Side-chain swaps in a minibinder against a MerR regulator

The site on this DNA-binding MerR transcriptional regulator from Bacillota posed a problem of mixed chemistry: arginines and lysines lay among polar and hydrophobic groups, so a binder had to cover nonpolar surface without stranding charges. All structures and binding outcomes here were computed, and none came from an assay.

Target sequence: MHDTIAQASKKTGISIHTLRYYDREGLLPFIERSANGNRLFNETDYEWITVLQCLKNTGMPLKQIRTYMDWCMQGDATLKKRLALFQAQKNVIEGQLKELENYQRIVEYKINYLKGRINGTEVKSLSRF

Starting binder, 85 residues: NDGPDVPTAEDVRDQLSELEEQLTLHSDSPLVKELIKRLRAAVAAVIKSGDPAKIKALYNRLDSILYAVVDDPEETDAIAAKAMQ

Co-folded model of the target and the binder:
């Protein structure tokens, strides 16, 4: 079953404009076309888009994602390179999680501070921001 | 930049083709036919103008209508009527 680009946009949360951009950049190599020339998406496209979205949303530049895709198209000869890429990306993601945990602590502190100010309870902020 | 730039004439043409396909899939009413006629004319005029701001504005209008129809296909005629107001 093939989905239209609008259906693919709903399923992936990626705008139609961005999906066309990815296709023009060669990042959607499995895309088919209808008789009217409109793009059609199948399960293989969604599997790839999931990986593309993961890498992009965790900070990987599209140039590097395109290199990874090229490695996938070369078959088993690039398995070690592909493994190394994901091992590195795992470390990047772990750092992002730790950073977000720190930001969450700051936000919680400011929430409690502001609640105290609203309720008339004196709470000293560690910074004016 | 790792993201898409402003919509192009090609993007507008592609969006019109997608929207026409969705509109005709869900309705054969005079409202849908009239909307398609008006959109074709608007797309032709805007592309001829070459004005990037007009191209972007029209793309966003087509985009909004397309998502509305996809989200609620049973309301296609009402969506078409609203789009022509």
């Amino acid at each position: 079953m093939h989905d239209t680009i609008a259906q693919a946009s709903k399923k992936t949360g990626i705008s139609i404009h961005t999906l066309r951009y990815y296709d023009r950049e060669g990042l959607l190599p499995f895309i088919e076309r209808s008789a009217n020339g409109n793009r059609l998406f199948n399960e293989t496209d969604y599997e790839w888009i999931t990986v593309l979205q993961c890498l992009k949303n965790t900070g990987m530049p599209l140039k590097q994602i395109r290199t990874y895709m090229d490695w996938c198209m070369q078959g088993d000869a690039t398995l070690k390179k592909r493994l190394a890429l994901f091992q590195a990306q795992k470390n990047v993601i772990e750092g992002q999680l730790k950073e977000l945990e720190n930001y969450q602590r700051i936000v919680e502190y400011k929430i409690n501070y502001l609640k105290g100010r609203i309720n008339g309870t004196e709470v000293k902020s560690l910074s004016r921001f | 930049n790792d993201g898409p730039d402003v919509p192009t004439a090609e993007d507008v043409r592609d969006q019109l083709s997608e929207l026409e396909e969705q509109l005709t899939l869900h309705s054969d009413s005079p409202l849908v036919k009239e909307l398609i006629k008006r959109l074709r004319a608007a797309v032709a005029a805007v592309i001829k103008s070459g004005d990037p701001a007009k191209i972007k504005a029209l793309y966003n209008r087509l985009d909004s209508i397309l998502y509305a129809v996809v989200d609620d296909p049973e309301e296609t005629d009402a969506i078409a009527a609203k789009a022509m107001q």

Each step swapped binder residues in the parent, the best design up to that point.

Step 1 swapped G to R at position 3, E to D at 18 and D to E at 71. G3 had grazed target Y21, E18 had rested against target I5 and N38, and D71 had paired with target K10. Predicted affinity fell sharply. D18 traded N38 for a salt bridge to target R20, binder D14 lost its own bridge to R20, and E71 scarcely reached K10. Preserving charge was apparently not enough.

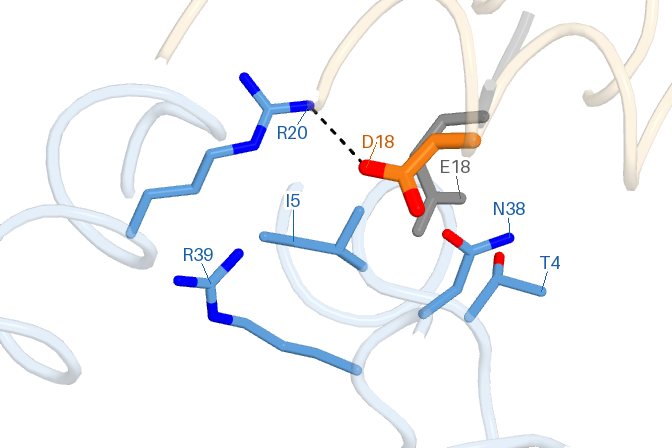
E to D at position 18 near target I5, R20 and N38, with the old side chain gray, the new one orange and target residues blue. Only one of the repeated predictions is pictured each time, with dashes for its possible hydrogen bonds; the text counts only contacts that most of the models share.

Step 2 swapped D to W at position 11, Q to D at 15 and Y to V at 67. D11 had paired with target R24, Q15 had hydrogen-bonded to target R20, and Y67 to target S9 and the I16 backbone. The variant was predicted to bind far worse than the parent. No reliable pose emerged to show which swap mattered.

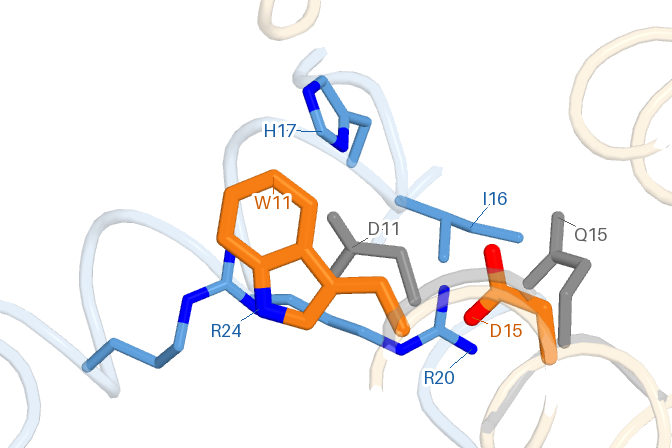
Q to D at position 15 and D to W at 11, overlaid on the parent's pose near target R20 and R24.

Step 3 swapped D to N at position 14, Q to R at 15, Q to N at 22 and D to E at 63. D14 had paired with target R20 and R39, Q15 had engaged R20, and Q22 and D63 had brushed target T4 and I16, respectively. This was a large loss for predicted binding. The pose was uncertain, but a more positive helix plausibly suited those arginines poorly.

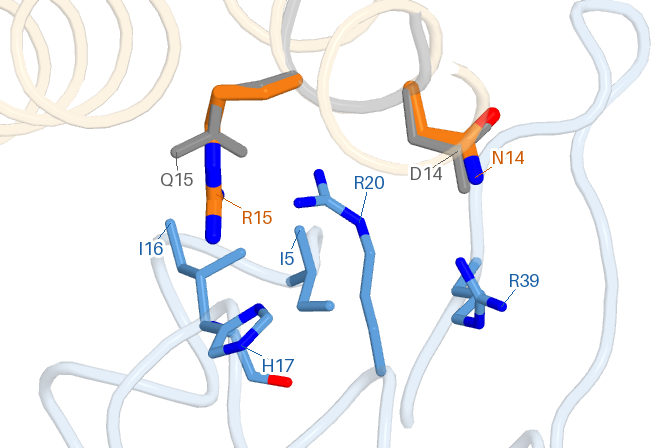
D to N at position 14 and Q to R at 15, overlaid on the parent's pose near target R20 and R39.

Step 4 swapped D to E at position 2, G to A at 3 and Y to N at 59. D2 had touched target L62, G3 had grazed target Y21, and Y59 had hydrogen-bonded to target R20 and the H17 backbone. Predicted affinity held steady, and the parent was kept. E2 paired with target K56 and A3 settled against Y21, perhaps offsetting N59's lack of stable contact.

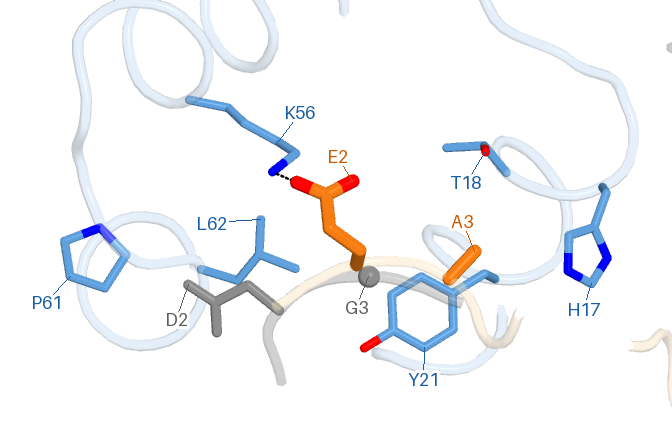
D to E at position 2 and G to A at 3, near target Y21, K56 and L62.

Step 5 swapped N to D at position 1, D to S at 5, Y to F at 59 and Y to H at 67. N1 had lacked a steady partner, while D5 had engaged target H17, Y59 target H17 and R20, and Y67 target S9 and I16. Modelled binding was much weaker than the parent's. The variant could not be placed reliably, leaving the cause open.

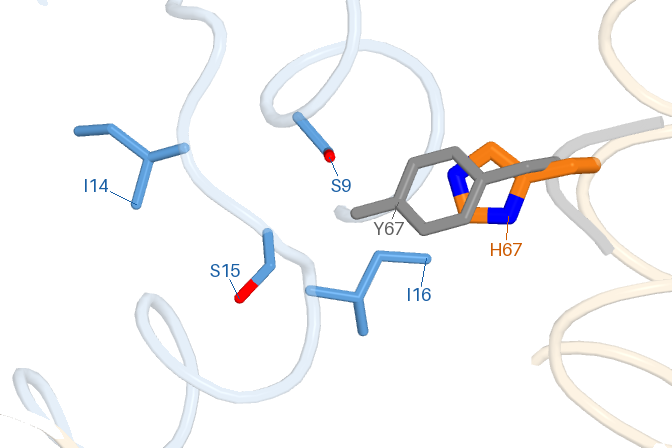
Y to H at position 67, near target S9 and I16.

Step 6 swapped only Y to H at position 59, where the helix 3 tyrosine had spanned target H17 and R20. Predicted binding suffered heavily. No dependable pose resulted; the smaller, more polar ring may have filled that space poorly.

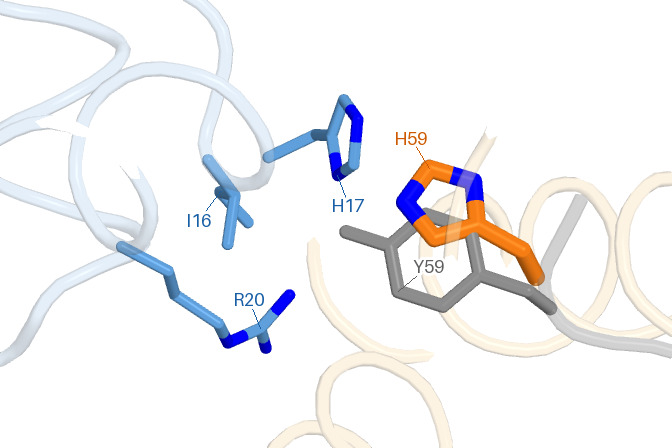
Y to H at position 59, near target H17 and R20.

Step 7 swapped P to Y at position 7, where the N-terminal loop had leaned on target H17. Predicted affinity rose, and the variant became the parent. Y7 kept that contact, while binder P4 and V6 gained backbone hydrogen bonds to H17, suggesting a better-seated loop.

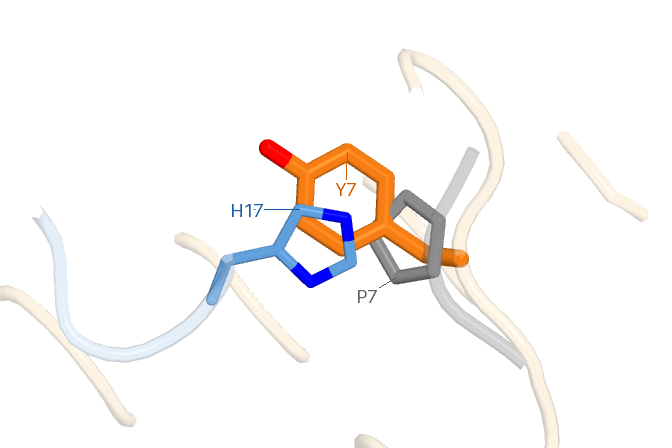
P to Y at position 7, beside target H17.

Step 8 swapped N to D at position 1, G to P at 3 and D to E at 14. N1's backbone had bonded to target K56, G3 had skimmed target T18 and Y21, and D14 had paired with target R20 and R39. The variant was predicted to bind better than the parent and replaced it. D1 hydrogen-bonded to the target L62 backbone, P3 nestled against target H17, T18 and Y21, and the longer E14 added a salt bridge to target R24. Any of these could have contributed.

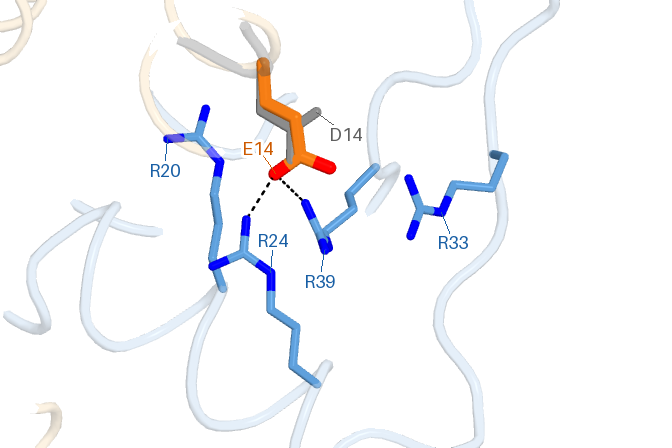
D to E at position 14, among target R20, R24 and R39.

Step 9 swapped E to D at position 10, E to R at 21 and Y to F at 67. E10 had grazed target R24, E21 had hydrogen-bonded to target N36 and N38, and Y67 to target S9. The set was a major setback for predicted binding. D10 had no stable partner, R21 left both asparagines for target T4, and F67 kept packing but lost its hydrogen bond. The lost polar contacts were a plausible cause.

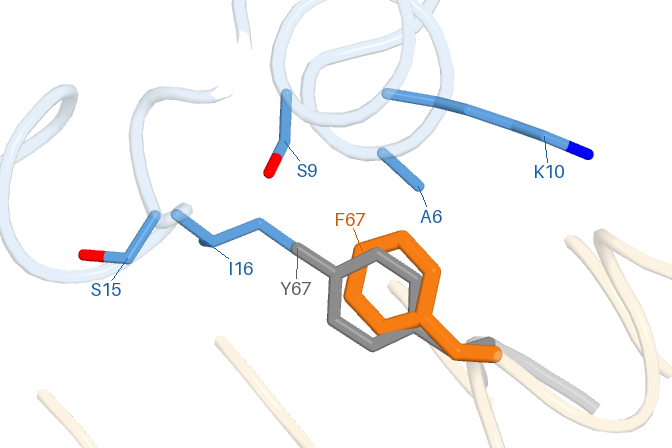
Y to F at position 67, near target A6, S9 and I16.

Step 10 swapped D to L at position 1, Y to L at 7, S to T at 17 and Y to T at 59. These had contacted target L62, H17, N38 and R20, respectively. Computed affinity fell. L7 and T17 retained their partners, but L1 lost L62 and T59 lost R20, making those two swaps the likelier causes.

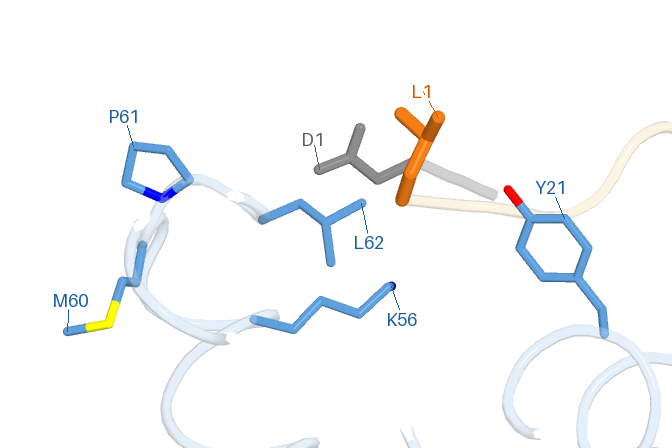
D to L at position 1, near target Y21, K56 and L62.

Step 11 swapped Y to M at position 7, D to E at 11 and V to A at 70. Y7 had covered target H17, D11 had paired with target R24, and V70 had brushed target A6 and K10. Predicted binding roughly matched that of the parent, which stayed. Those contacts persisted, and a new hydrogen bond from E11 to H17 perhaps balanced one lost between binder Y59 and target R20.

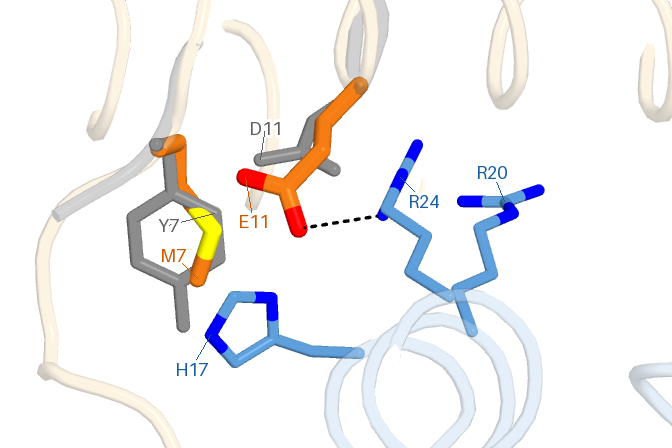
D to E at position 11 and Y to M at 7, near target H17 and R24.

Step 12 swapped D to E at position 2, which by then paired with target K56. The swap was neutral for predicted binding and was not kept. E2 made the same salt bridge, so either length apparently sufficed.

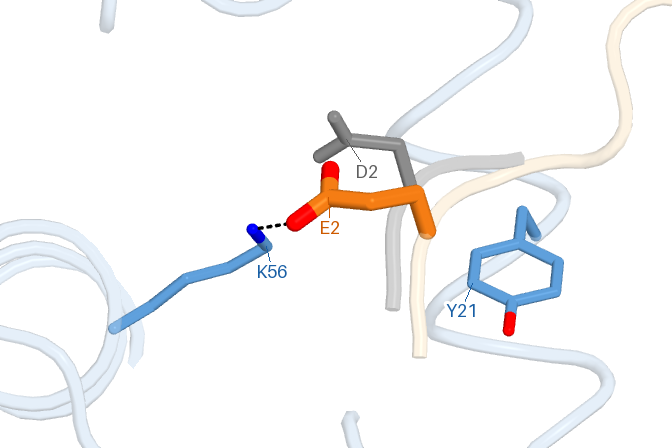
D to E at position 2, near target Y21 and K56.

Step 13 swapped P to A at position 52, a helix 3 site without lasting target contact. Modelled affinity was essentially unchanged, and the parent remained. A52 also lay away from the target, which probably explained the indifference.

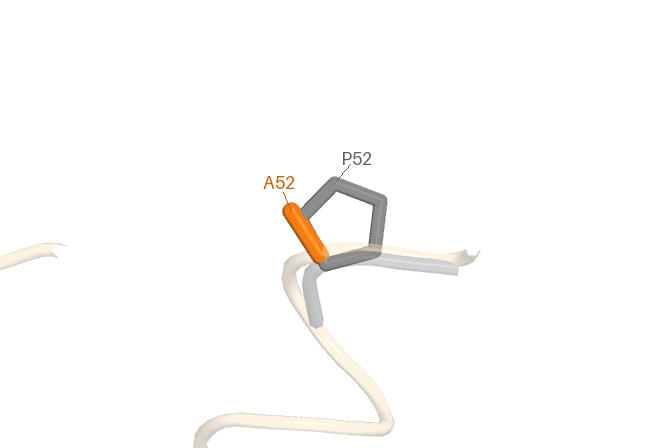
P to A at position 52, with no target residue close enough to draw.

Step 14 swapped Q to M at position 15 in helix 1, where glutamine had touched target I16 and hydrogen-bonded to target R20. The variant was expected to bind far worse than the parent. M15 kept only I16, and binder E21 lost its bond to target N36. Methionine, though similar in size, lacks the amide oxygen that probably held R20.

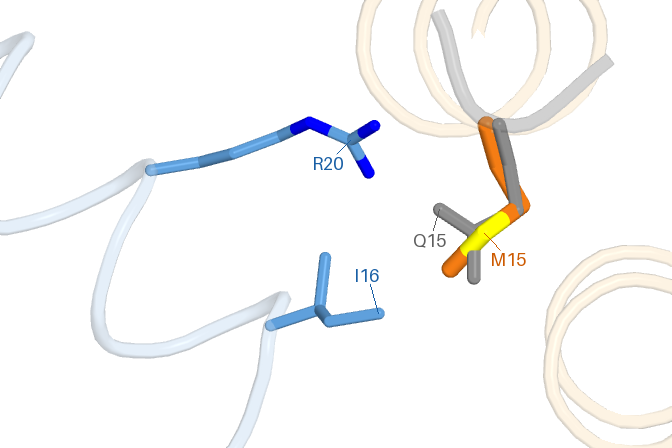
Q to M at position 15, near target I16 and R20.

Step 15 swapped D to E at position 2, V to W at 6, L to E at 25 and Y to F at 67. D2 had paired with target K56, V6 had grazed target H17, L25 had lacked steady contact, and Y67 had engaged target S9, K10 and I16. The set was a gain for predicted binding and became the parent. F67 exchanged S9 for target A6, binder E21 gained a hydrogen bond to target S34, and the other swapped sites behaved as before. No single swap could be credited, but F67 now seemed unlikely to explain step 9 alone.

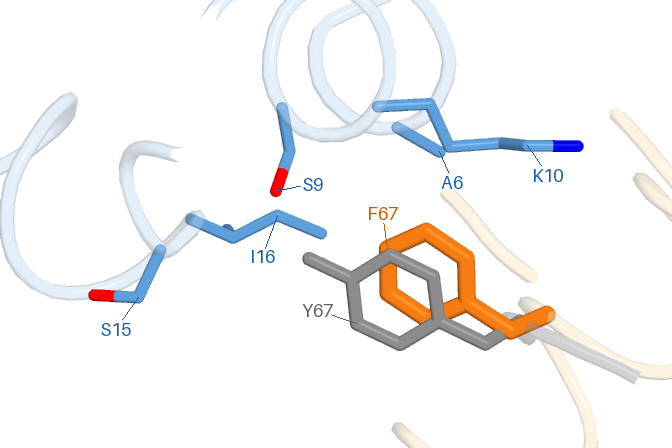
Y to F at position 67, near target A6, K10 and I16.

Step 16 swapped Y to S at position 59, which had hydrogen-bonded to target R20. Predicted affinity dropped steeply. S59 made no lasting contact, and binder Q15 lost both its packing against target I16 and its bond to R20. Tyrosine may have supported its neighbours, although asparagine had been tolerated alongside other swaps in step 4.

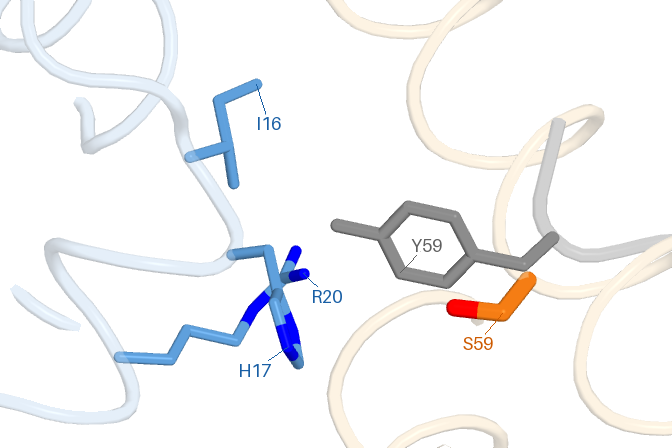
Y to S at position 59, near target I16, H17 and R20.

Step 17 swapped P to M at position 3, L to Y at 66, F to L at 67 and V to F at 70. P3 had rested on target H17, T18 and Y21, while the other three had faced the target A6, K10 and I16 patch. Computed binding was far weaker than the parent's. M3 kept its partners and Y66 and F70 gained packing, but L67 scarcely met I16 and binder D71 lost its bridge to K10. Redistributed bulk may have unseated helix 3.

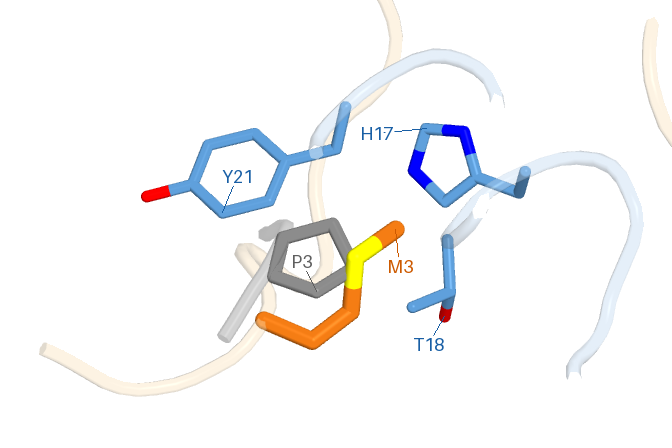
P to M at position 3, near target H17, T18 and Y21.

Step 18 swapped P to E at position 3, Y to I at 7 and E to Q at 18. P3 had lain against target H17, T18 and Y21, Y7 against H17, and E18 against target I5 and N38. This was a loss for predicted binding. I7 and Q18 kept their partners, while E3 bonded to T18 but left H17. Binder E2 and Y59 lost their bonds to target K56 and R20, respectively, possibly because the loop shifted.

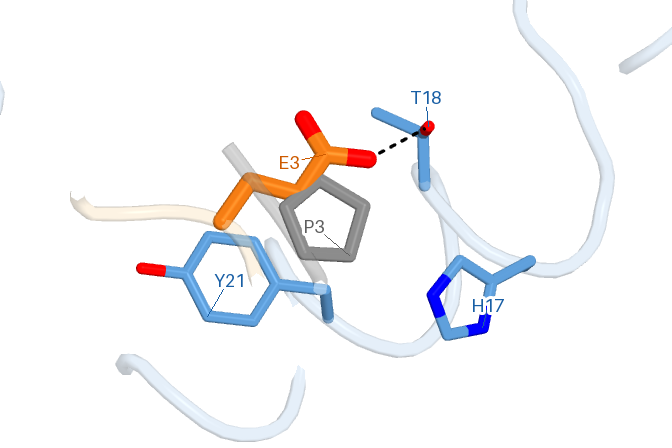
P to E at position 3, near target H17, T18 and Y21.

The best design combined the swaps of steps 7, 8 and 15. It had a confidently modelled interface and was predicted to bind far better than the starting binder.

Final sequence: DEPPDWYTAEDVREQLSELEEQLTEHSDSPLVKELIKRLRAAVAAVIKSGDPAKIKALYNRLDSILFAVVDDPEETDAIAAKAMQ

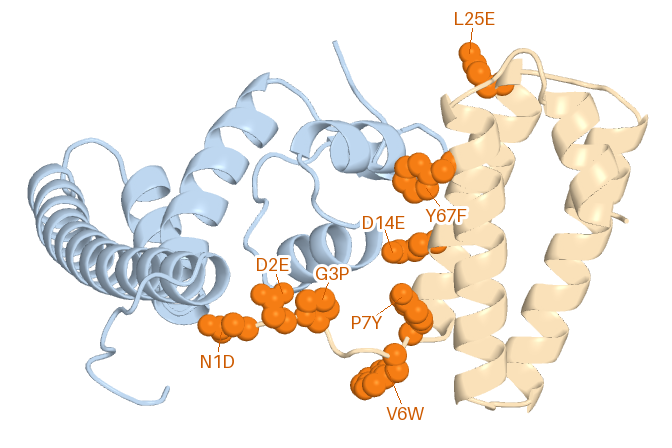
The final complex, with the target pale blue, the binder pale orange and side chains that differ from the start as orange spheres.

The predictions favored three contact regions. In the binder's loop, they favored D1 against target P61 and L62, either acid at position 2 for target K56, proline at 3 against target H17, T18 and Y21, and tyrosine, or perhaps methionine, at 7 over H17. In helix 1, they favored an acid at 11 for target R24, glutamate at 14 reaching target R20, R24 and R39, and glutamine at 15 for R20. Binder S17, E18 and E21 supplied polar partners around target N38. In helix 3, they favored tyrosine at 59, with L66, an aromatic ring at 67 and D71 covering target A6, I16 and K10.

The clearest things to avoid, each tested alone, were methionine at binder position 15 and histidine or serine at 59. Combined swaps argued less firmly against arginine on the contact face of helix 1, altered acid lengths at 18 and 71, and smaller side chains at 67.